# Exploring a nanobody interface with a Nocardia carrier domain

The target is a carrier domain-containing protein from Nocardia arthritidis, possibly just one domain of it: MVLMNTENVSAESIADNLEARVRRIGQIDANEIEFNRSVHLFEMGYLDSMGAVRLIEFIEGTYCLKLSEEQLNDSTFRSINGMARIVANILSQRNVA

The starting binder is a 123-residue nanobody: QVQLVESGGGLVQAGGSLRLSCAASGSLSRIIEMGWYRQAPGKERELVAAIDLFLKTNYADSVKGRFTISRDNAKNTVYLQMNSLKPEDTAVYYCNFNTARISGGTVYQYDYWGKGTPVTVSS

Predicted structure:
């Protein structure tokens, strides 16, 4: 079943949205050469705990989902690419119903 | 309306162990950090340990290696395992939950504090 799947499950489109939002929250300059979608956002200092809350609320609001404690504890939920994969997985499981 | 309920304090001999727990009653916004603080007579309240929503921990230097903070994701409960207790650990221990709610693009943070549970470590 491929209903409404192409716009909501693409990890790349999710990563596009997350990067734009992370750059806004963290006020990350376009010239920041160490920033990319694979870096650990919190160890690198791009987001703090309040930034994490804003990003989580953005994700949950944008995709109409709730992130579980297991998903938040996932070690890959620390980079844009890791977050995008977790979100894409949630959305793909929703479409199986 | 939200109350934090601490338990596990008491009197213990030096070298002993205690396990503190703290659970929230009521509905909370997203908890971004849970922590334990302590206040000895005549001293300022100080951070003992904190754990964030990603399970990253922060400990006071005086307790590193002896105390362990943990949280139970299902029960909105924070724990403090206190081993190798010393008389200088004697204090009232308070739990703290820091929560956040976003409204109209603004982040509102709230702190909730327990009433405290006394811990006495005798020599």
């Amino acid at each position: 079943m491929v209903l409404m799947n192409t716009e909501n499950v693409s990890a790349e489109s999710i990563a596009d949205n997350l990067e734009a939002r992370v750059r806004r929250i963290g006020q990350i300059d376009a010239n920041e050469i160490e920033f990319n979608r694979s870096v650990h956002l919190f160890e690198m200092g791009y987001l703090d705990s309040m930034g994490a809350v804003r990003l989580i609320e953005f994700i949950e609001g944008t995709y109409c989902l709730k992130l579980s404690e297991e998903q938040l504890n996932d070690s890959t939920f620390r980079s844009i690419n890791g977050m995008a994969r977790i979100v894409a997985n949630i959305l793909s499981q929703r479409n199986v119903a | 309306q939200v109350q934090l309920v601490e338990s596990g304090g008491g009197l213990v001999q030096a070298g002993g162990s205690l396990r503190l727990s703290c659970a929230a009653s009521g509905s909370l916004s997203r908890i971004i950090e849970m922590g334990w603080y302590r206040q000895a007579p005549g001293k300022e309240r100080e951070l003992v340990a904190a754990i964030d929503l990603f399970l990253k921990t922060n400990y006071a230097d005086s307790v590193k290696g002896r105390f362990t903070i943990s949280r139970d994701n299902a029960k909105n409960t924070v724990y403090l395992q206190m081993n190798s207790l010393k008389p200088e650990d004697t204090a009232v221990y308070y739990c703290n939950f820091n929560t956040a709610r976003i409204s109209g693009g603004t982040v509102y943070q709230y702190d909730y504090w327990g009433k405290g549970t006394p811990v006495t470590v005798s020599s």

The site is mostly helical. It offers the nonpolar target residues Phe42, Met50, Ala52, Val53, Ile56 and Leu72, alongside Ser49, Arg54, Asn73 and the acidic Glu57, Glu60 and Glu69. A loop adds Phe77 and Arg78. Numbering runs sequentially along each chain, with no antibody scheme.

Every structure and binding outcome here is computed, and none has been measured. Each design adds substitutions to the template, the best binder so far, and is compared with it.

## Design 1: F54R

F54R is predicted to diminish binding. In the template, Phe54 in the binder's CDR2 nestles against target Phe42, Ala52, Phe77 and Arg78, and makes a backbone hydrogen bond to Arg78. With arginine, no reliable pose emerges. A positive charge probably suits neither the nonpolar patch nor the neighboring target arginine.

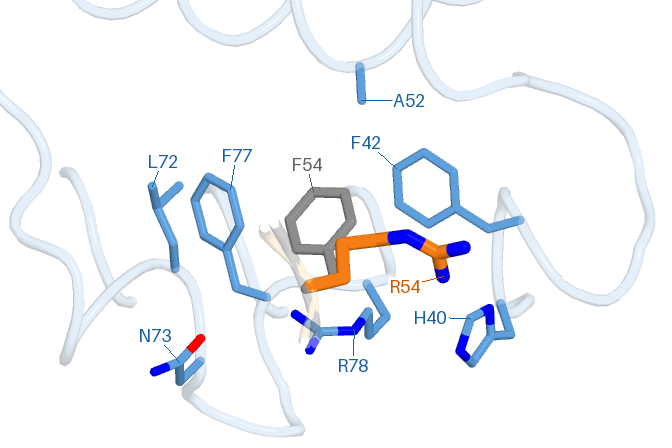
F54R overlaid on the template's pose near target Phe42, Phe77 and Arg78, with the old side chain gray, the new one orange and target residues blue. Here and below, any dashes link polar atoms that lie close in one sampled model; a bond that most other predictions lack is treated as absent in the text.

## Design 2: F54L

With F54L, predicted binding is essentially unchanged. Leucine keeps contact with target Phe42 and Arg78 but gives up Ala52, Phe77 and the hydrogen bond, while binder Ala100 loses target Val53. A sizable aliphatic group can apparently stand in for the ring, though without a gain the template stays.

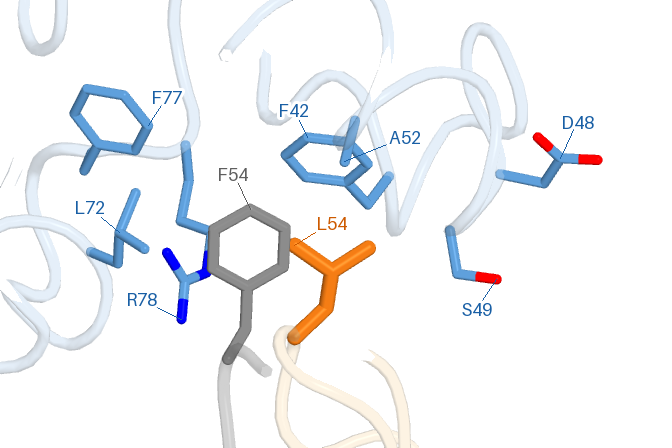
F54L beside target Phe42, Ala52, Phe77 and Arg78.

## Design 3: F54S/I102V

F54S/I102V comes out behind in the prediction, and its placement is uncertain. Serine removes the binder's ring, while valine shortens Ile102 in CDR3, which lay against target Val53, Arg54 and Glu57. Both shed nonpolar surface, and either could be responsible.

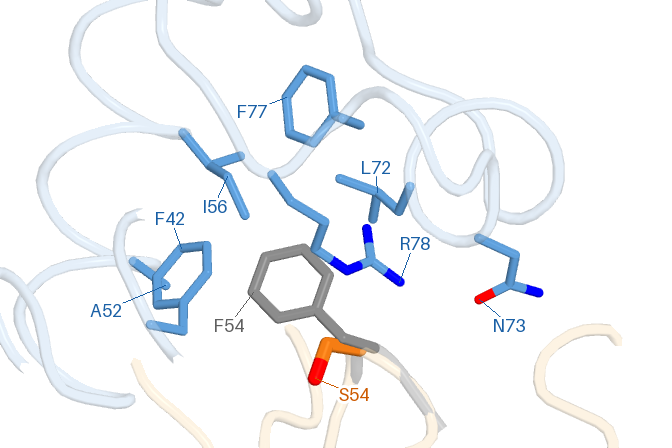
F54S overlaid on the template's pose, near target Phe42, Ala52 and Phe77.

## Design 4: R30L/G105Y

R30L/G105Y lowers predicted binding and yields no dependable pose. Arg30 in the binder's CDR1 had rested on target Ile56 and formed a salt bridge with Glu60, which leucine cannot do. Binder Gly105 had a backbone hydrogen bond to target Arg54, and tyrosine might strain that part of CDR3.

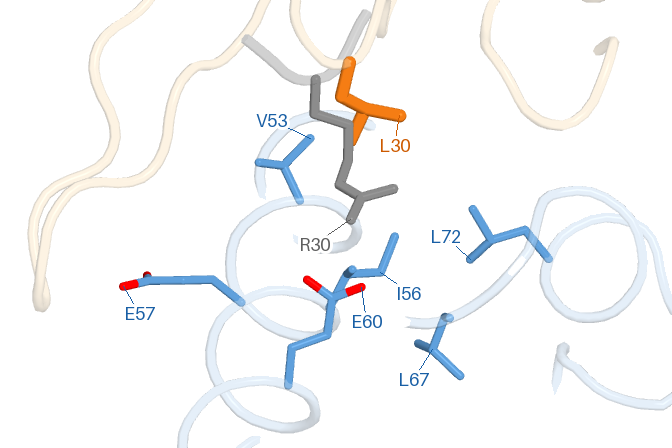
R30L near target Ile56, Glu57 and Glu60.

## Design 5: R30V/F54L

R30V/F54L falls behind the template in the prediction, with no clear docking position. Since F54L alone was tolerated, suspicion falls on R30V. Valine has neither the reach nor the charge to pair with target Glu60.

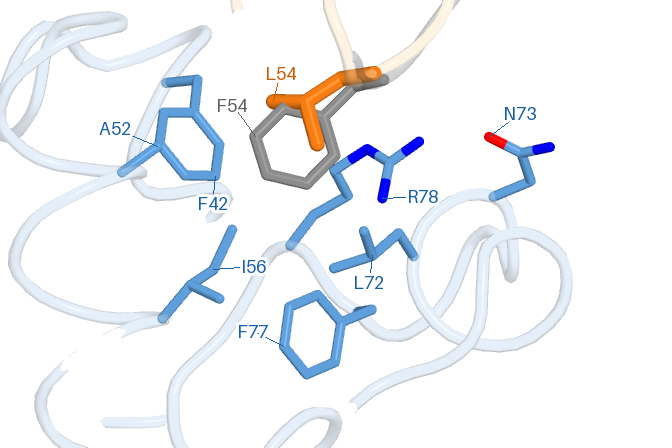
F54L overlaid on the template's pose, near target Phe42, Phe77 and Arg78.

## Design 6: L53Q/F54D

For L53Q/F54D, the model predicts weaker binding and cannot settle on a complex. Binder Leu53 only grazed target Val53, Ile56, Leu72 and Asn73. The pair turns two nonpolar CDR2 residues polar, and burying aspartate is probably costly even with target Arg78 nearby.

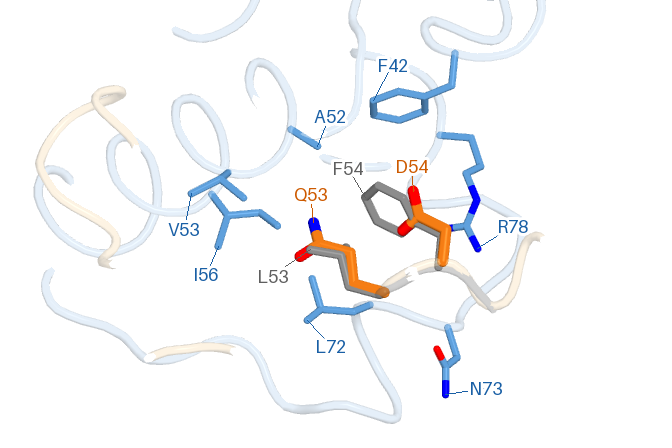
L53Q/F54D overlaid on the template's pose, near target Phe42, Val53, Ile56 and Arg78.

## Design 7: I102L/Q109W

I102L/Q109W is predicted to diminish binding, leaving the pose unresolved. Leucine alters the branching of the binder side chain that met target Val53, Arg54 and Glu57. Tryptophan adds bulk where binder Gln109 touched target Met50. Crowding is plausible, but the two effects cannot be separated.

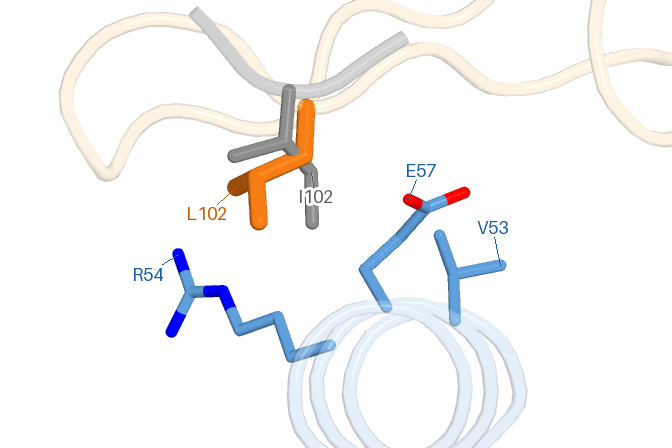
I102L beside target Val53, Arg54 and Glu57.

## Design 8: F54L/L55I

F54L/L55I comes out about level in the prediction. Binder Leu54 now meets target Phe42 and Ala52. Where binder Leu55 leaned on target Asn73, isoleucine only brushes it and Arg78. Binder Ile32 and Ala100 also lose target Val53, so the contacts alone do not explain the tie. Neither substitution is kept.

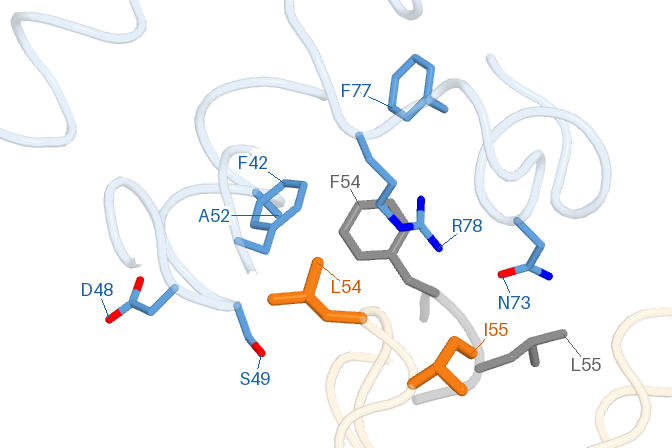
F54L/L55I near target Phe42, Ala52, Asn73 and Arg78.

## Design 9: L53I/F54G

With L53I/F54G, predicted binding drops and no convincing pose remains. Isoleucine is a conservative swap at a lightly engaged binder position, whereas glycine removes the whole side chain facing target Phe42 and Phe77. The latter seems the likelier cause, though this pair cannot establish that.

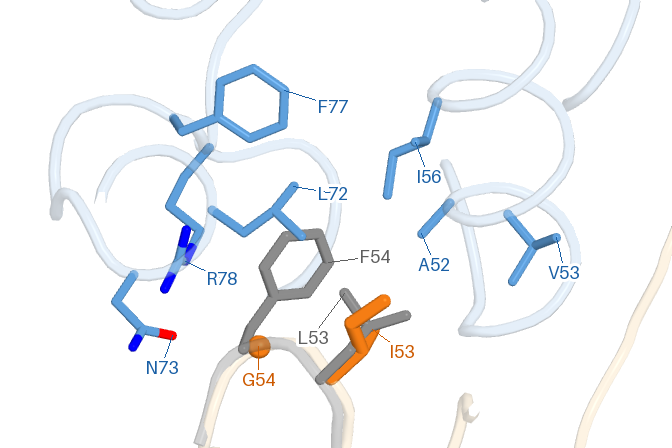
L53I/F54G overlaid on the template's pose, near target Ala52, Ile56 and Phe77.

## Design 10: L55G/V107L

L55G/V107L is predicted to boost binding. Binder Gly55 trades leucine's packing against target Asn73 for a backbone hydrogen bond to it. In CDR3, Leu107 keeps valine's contacts with target Met50 and Arg54 and also reaches Val53.

Elsewhere, binder Ile32 gains target Met50, and framework Arg71 forms a salt bridge with target Glu69 and a hydrogen bond to target Asn73. Glycine may let CDR2 settle closer while leucine covers more nonpolar surface. The credit is shared, and both enter the template.

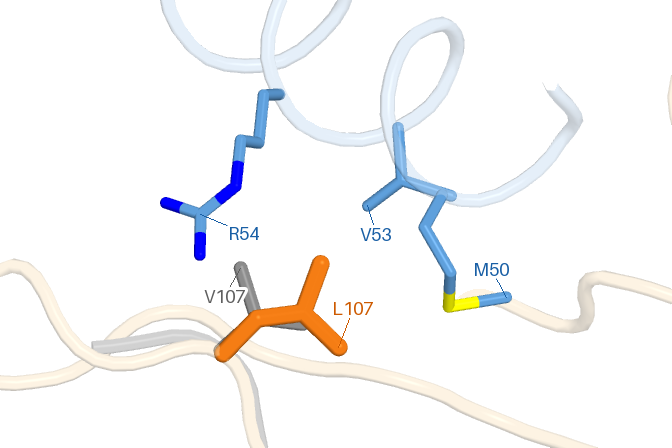
V107L against target Met50, Val53 and Arg54.

## Design 11: R30M/L53Y

R30M/L53Y comes out far behind in the prediction, without a trustworthy pose. In this template, binder Arg30 pairs with both target Glu57 and Glu60, despite the like charge of nearby Lys66. Methionine offers length but no charge, and tyrosine may be too large for binder Leu53's spot beside target Ile56 and Leu72.

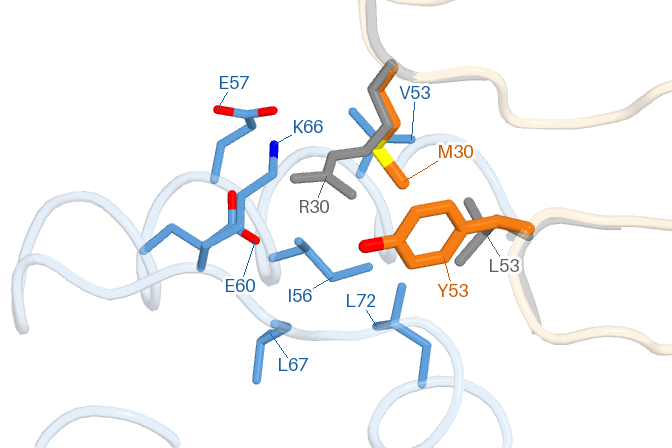
R30M/L53Y overlaid on the template's pose, near target Ile56, Glu57, Glu60 and Leu72.

## Design 12: F54G

F54G by itself sharply diminishes predicted binding. The binder's ring had contacted target Phe42, Ala52, Ile56, Leu72, Phe77 and Arg78, and without it the model finds no firm placement. Given leucine's earlier tolerance, the position appears to need hydrophobic bulk.

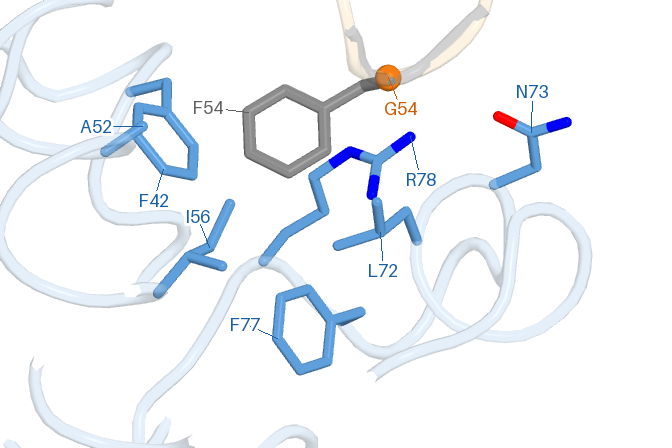
F54G overlaid on the template's pose, among target Phe42, Ala52, Leu72 and Phe77.

## Design 13: S29G/M34V

S29G/M34V comes out ahead in the prediction. Neither CDR1 position touches the target consistently, before or after. Binder Arg30 gains target Val53, while binder Phe54 loses target Leu72 and binder Arg71 loses its hydrogen bond to target Asn73. These shifts do not explain the gain, which may reflect loop shape. Both substitutions carry forward.

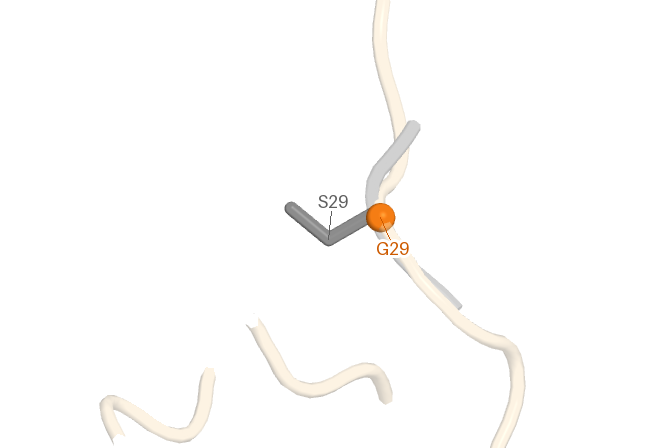
S29G, with no target residue close enough to draw.

## Design 14: G29S/G55R

Predicted binding falls steeply with G29S/G55R. The restored binder Ser29 still makes no lasting contact. Binder Arg55 packs against target Asn73 in place of glycine's hydrogen bond, and binder Gly105 loses its bond to target Arg54. A long, charged side chain may unsettle CDR2, though undoing S29G could also contribute.

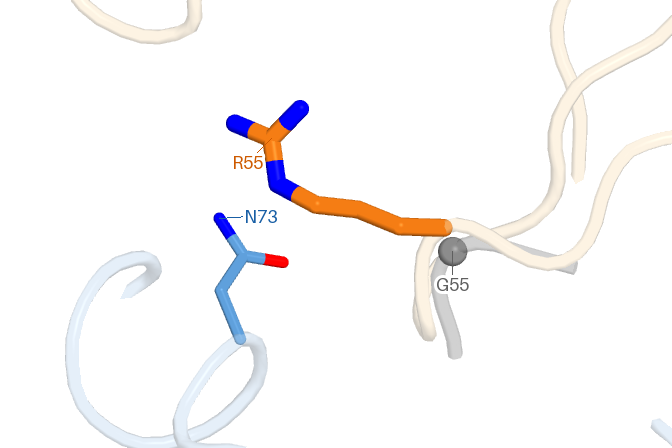
G55R beside target Asn73, with the template overlaid on the new pose.

## Design 15: R30W/L53A

R30W/L53A is predicted to diminish binding greatly, and its docking is uncertain. Tryptophan might cover target Val53 and Ile56 as binder Arg30 did, but cannot replace the salt bridges to Glu57 and Glu60. Alanine also trims binder Leu53's light contacts, so the cause remains ambiguous.

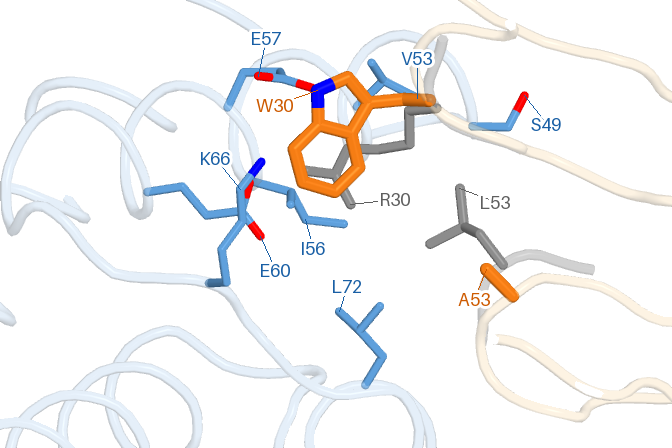
R30W/L53A overlaid on the template's pose, near target Val53, Ile56, Glu57 and Glu60.

## Design 16: I102R

I102R is predicted to boost binding. Binder Ile102 had packed against target Val53, Arg54 and Glu57, whereas arginine forms a salt bridge with Glu57. Binder Ala100 also gains target Met50.

In exchange, binder Arg30 gives up target Glu57, binder Ile32 leaves target Met50, and binder Gly105 loses its hydrogen bond. A dedicated partner for the acidic Glu57 seems to outweigh those losses, and I102R joins the template.

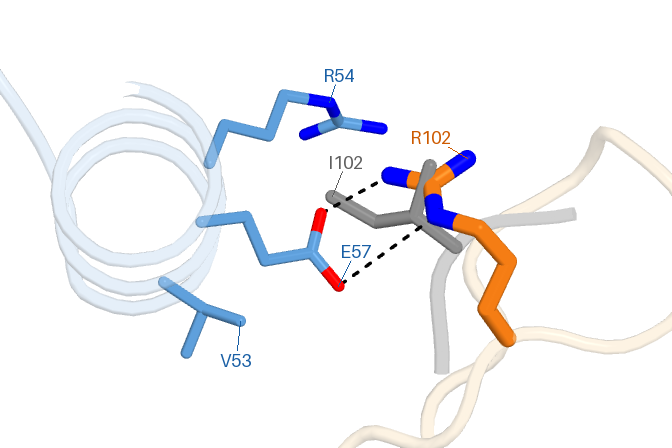
I102R beside target Val53, Arg54 and Glu57.

## Design 17: E33L/T106V

E33L/T106V makes no appreciable difference to predicted binding. These binder positions, in CDR1 and CDR3, lack persistent target contacts in either version, so the added hydrophobicity presumably has nothing to meet. The template stands.

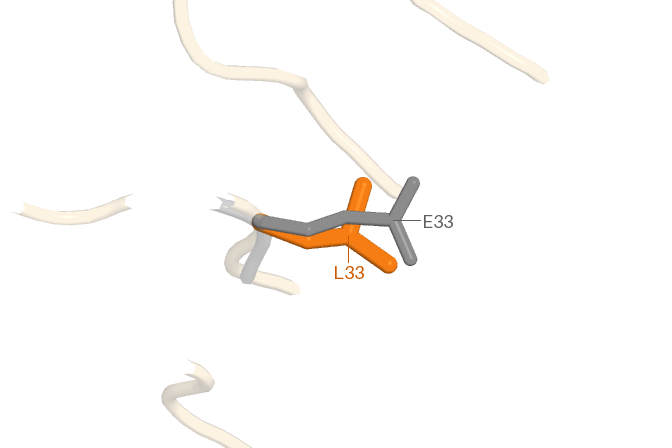
E33L, with no target residue within drawing range.

## Design 18: R30L/L107V

R30L/L107V lands far behind in the prediction, with no credible pose. Binder Arg30 had touched target Val53 and paired with Glu60, while binder Leu107 spanned target Met50, Val53 and Arg54. Because earlier designs docked with valine at binder position 107, the lost charge is the stronger suspect.

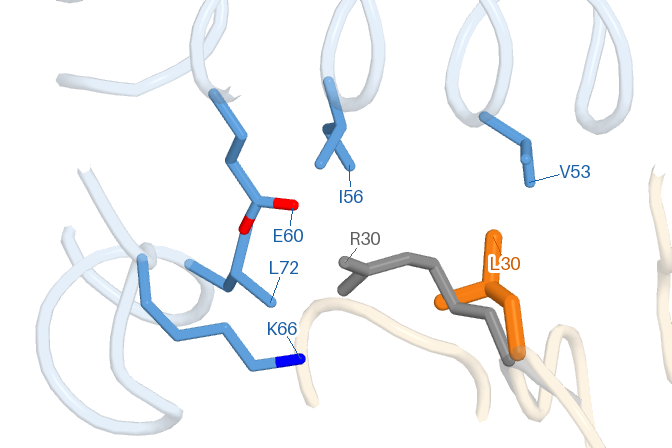
R30L overlaid on the template's pose, near target Val53, Ile56 and Glu60.

## Design 19: S103T/Y108R

S103T/Y108R leaves predicted binding about where it was, and is not adopted. Binder position 103 stays off the target, and arginine at 108 only skims target Met50, as tyrosine did. Both CDR3 positions seem peripheral.

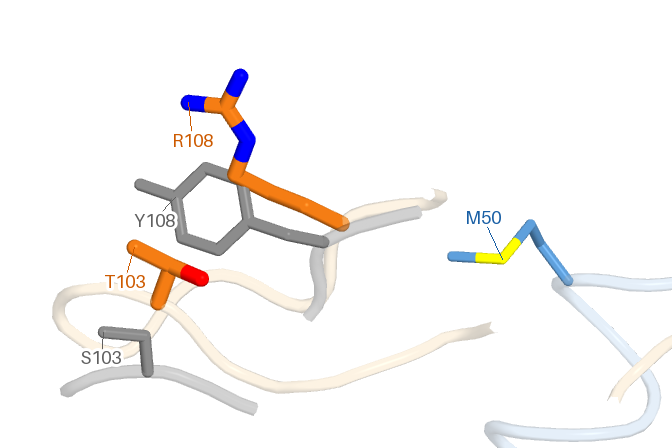
S103T/Y108R near target Met50.

## The resulting nanobody

The best overall is design 16, which carries S29G/M34V/L55G/I102R/V107L: QVQLVESGGGLVQAGGSLRLSCAASGSLGRIIEVGWYRQAPGKERELVAAIDLFGKTNYADSVKGRFTISRDNAKNTVYLQMNSLKPEDTAVYYCNFNTARRSGGTLYQYDYWGKGTPVTVSS

It comes out far ahead of the starting nanobody in the prediction, although confidence in its modelled interface is only moderate.

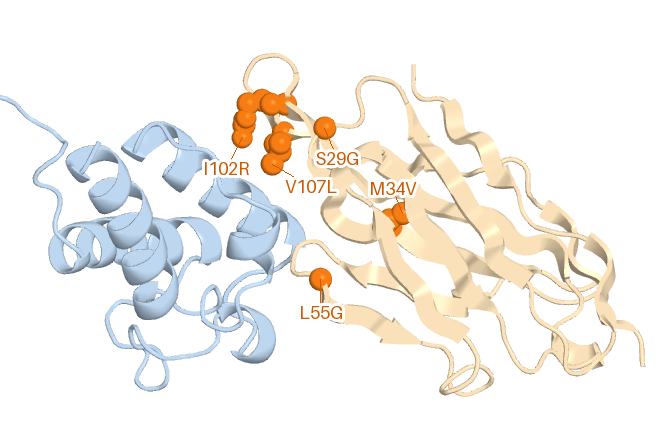
The final complex, with the target pale blue, the binder pale orange and side chains that differ from the start as orange spheres.

## What this target wants from a binder

The predictions favor nonpolar packing flanked by positive charges. Binder position 54 needs a sizable hydrophobic side chain, phenylalanine or leucine, facing the target patch of Phe42, Ala52, Phe77 and Arg78. Binder Leu107 and Ala100 cover target Met50 and Val53, helped by Ile32 and Gln109, while binder Leu53 meets target Ile56.

Arginines supply the charges: binder Arg30 pairs with target Glu60, binder Arg102 with target Glu57, and binder Arg71 with target Glu69, which also hydrogen-bonds to the binder's own Asn73. Glycine at binder positions 29 and 55 and valine at 34 are favored too, though each, like Leu107, arrived as half of a pair.

The predictions argue against tiny, polar or charged residues at binder position 54, and probably against arginine at 55. Replacing binder Arg30 with an uncharged residue also looks risky, since every design that did so fell behind, albeit always alongside another substitution.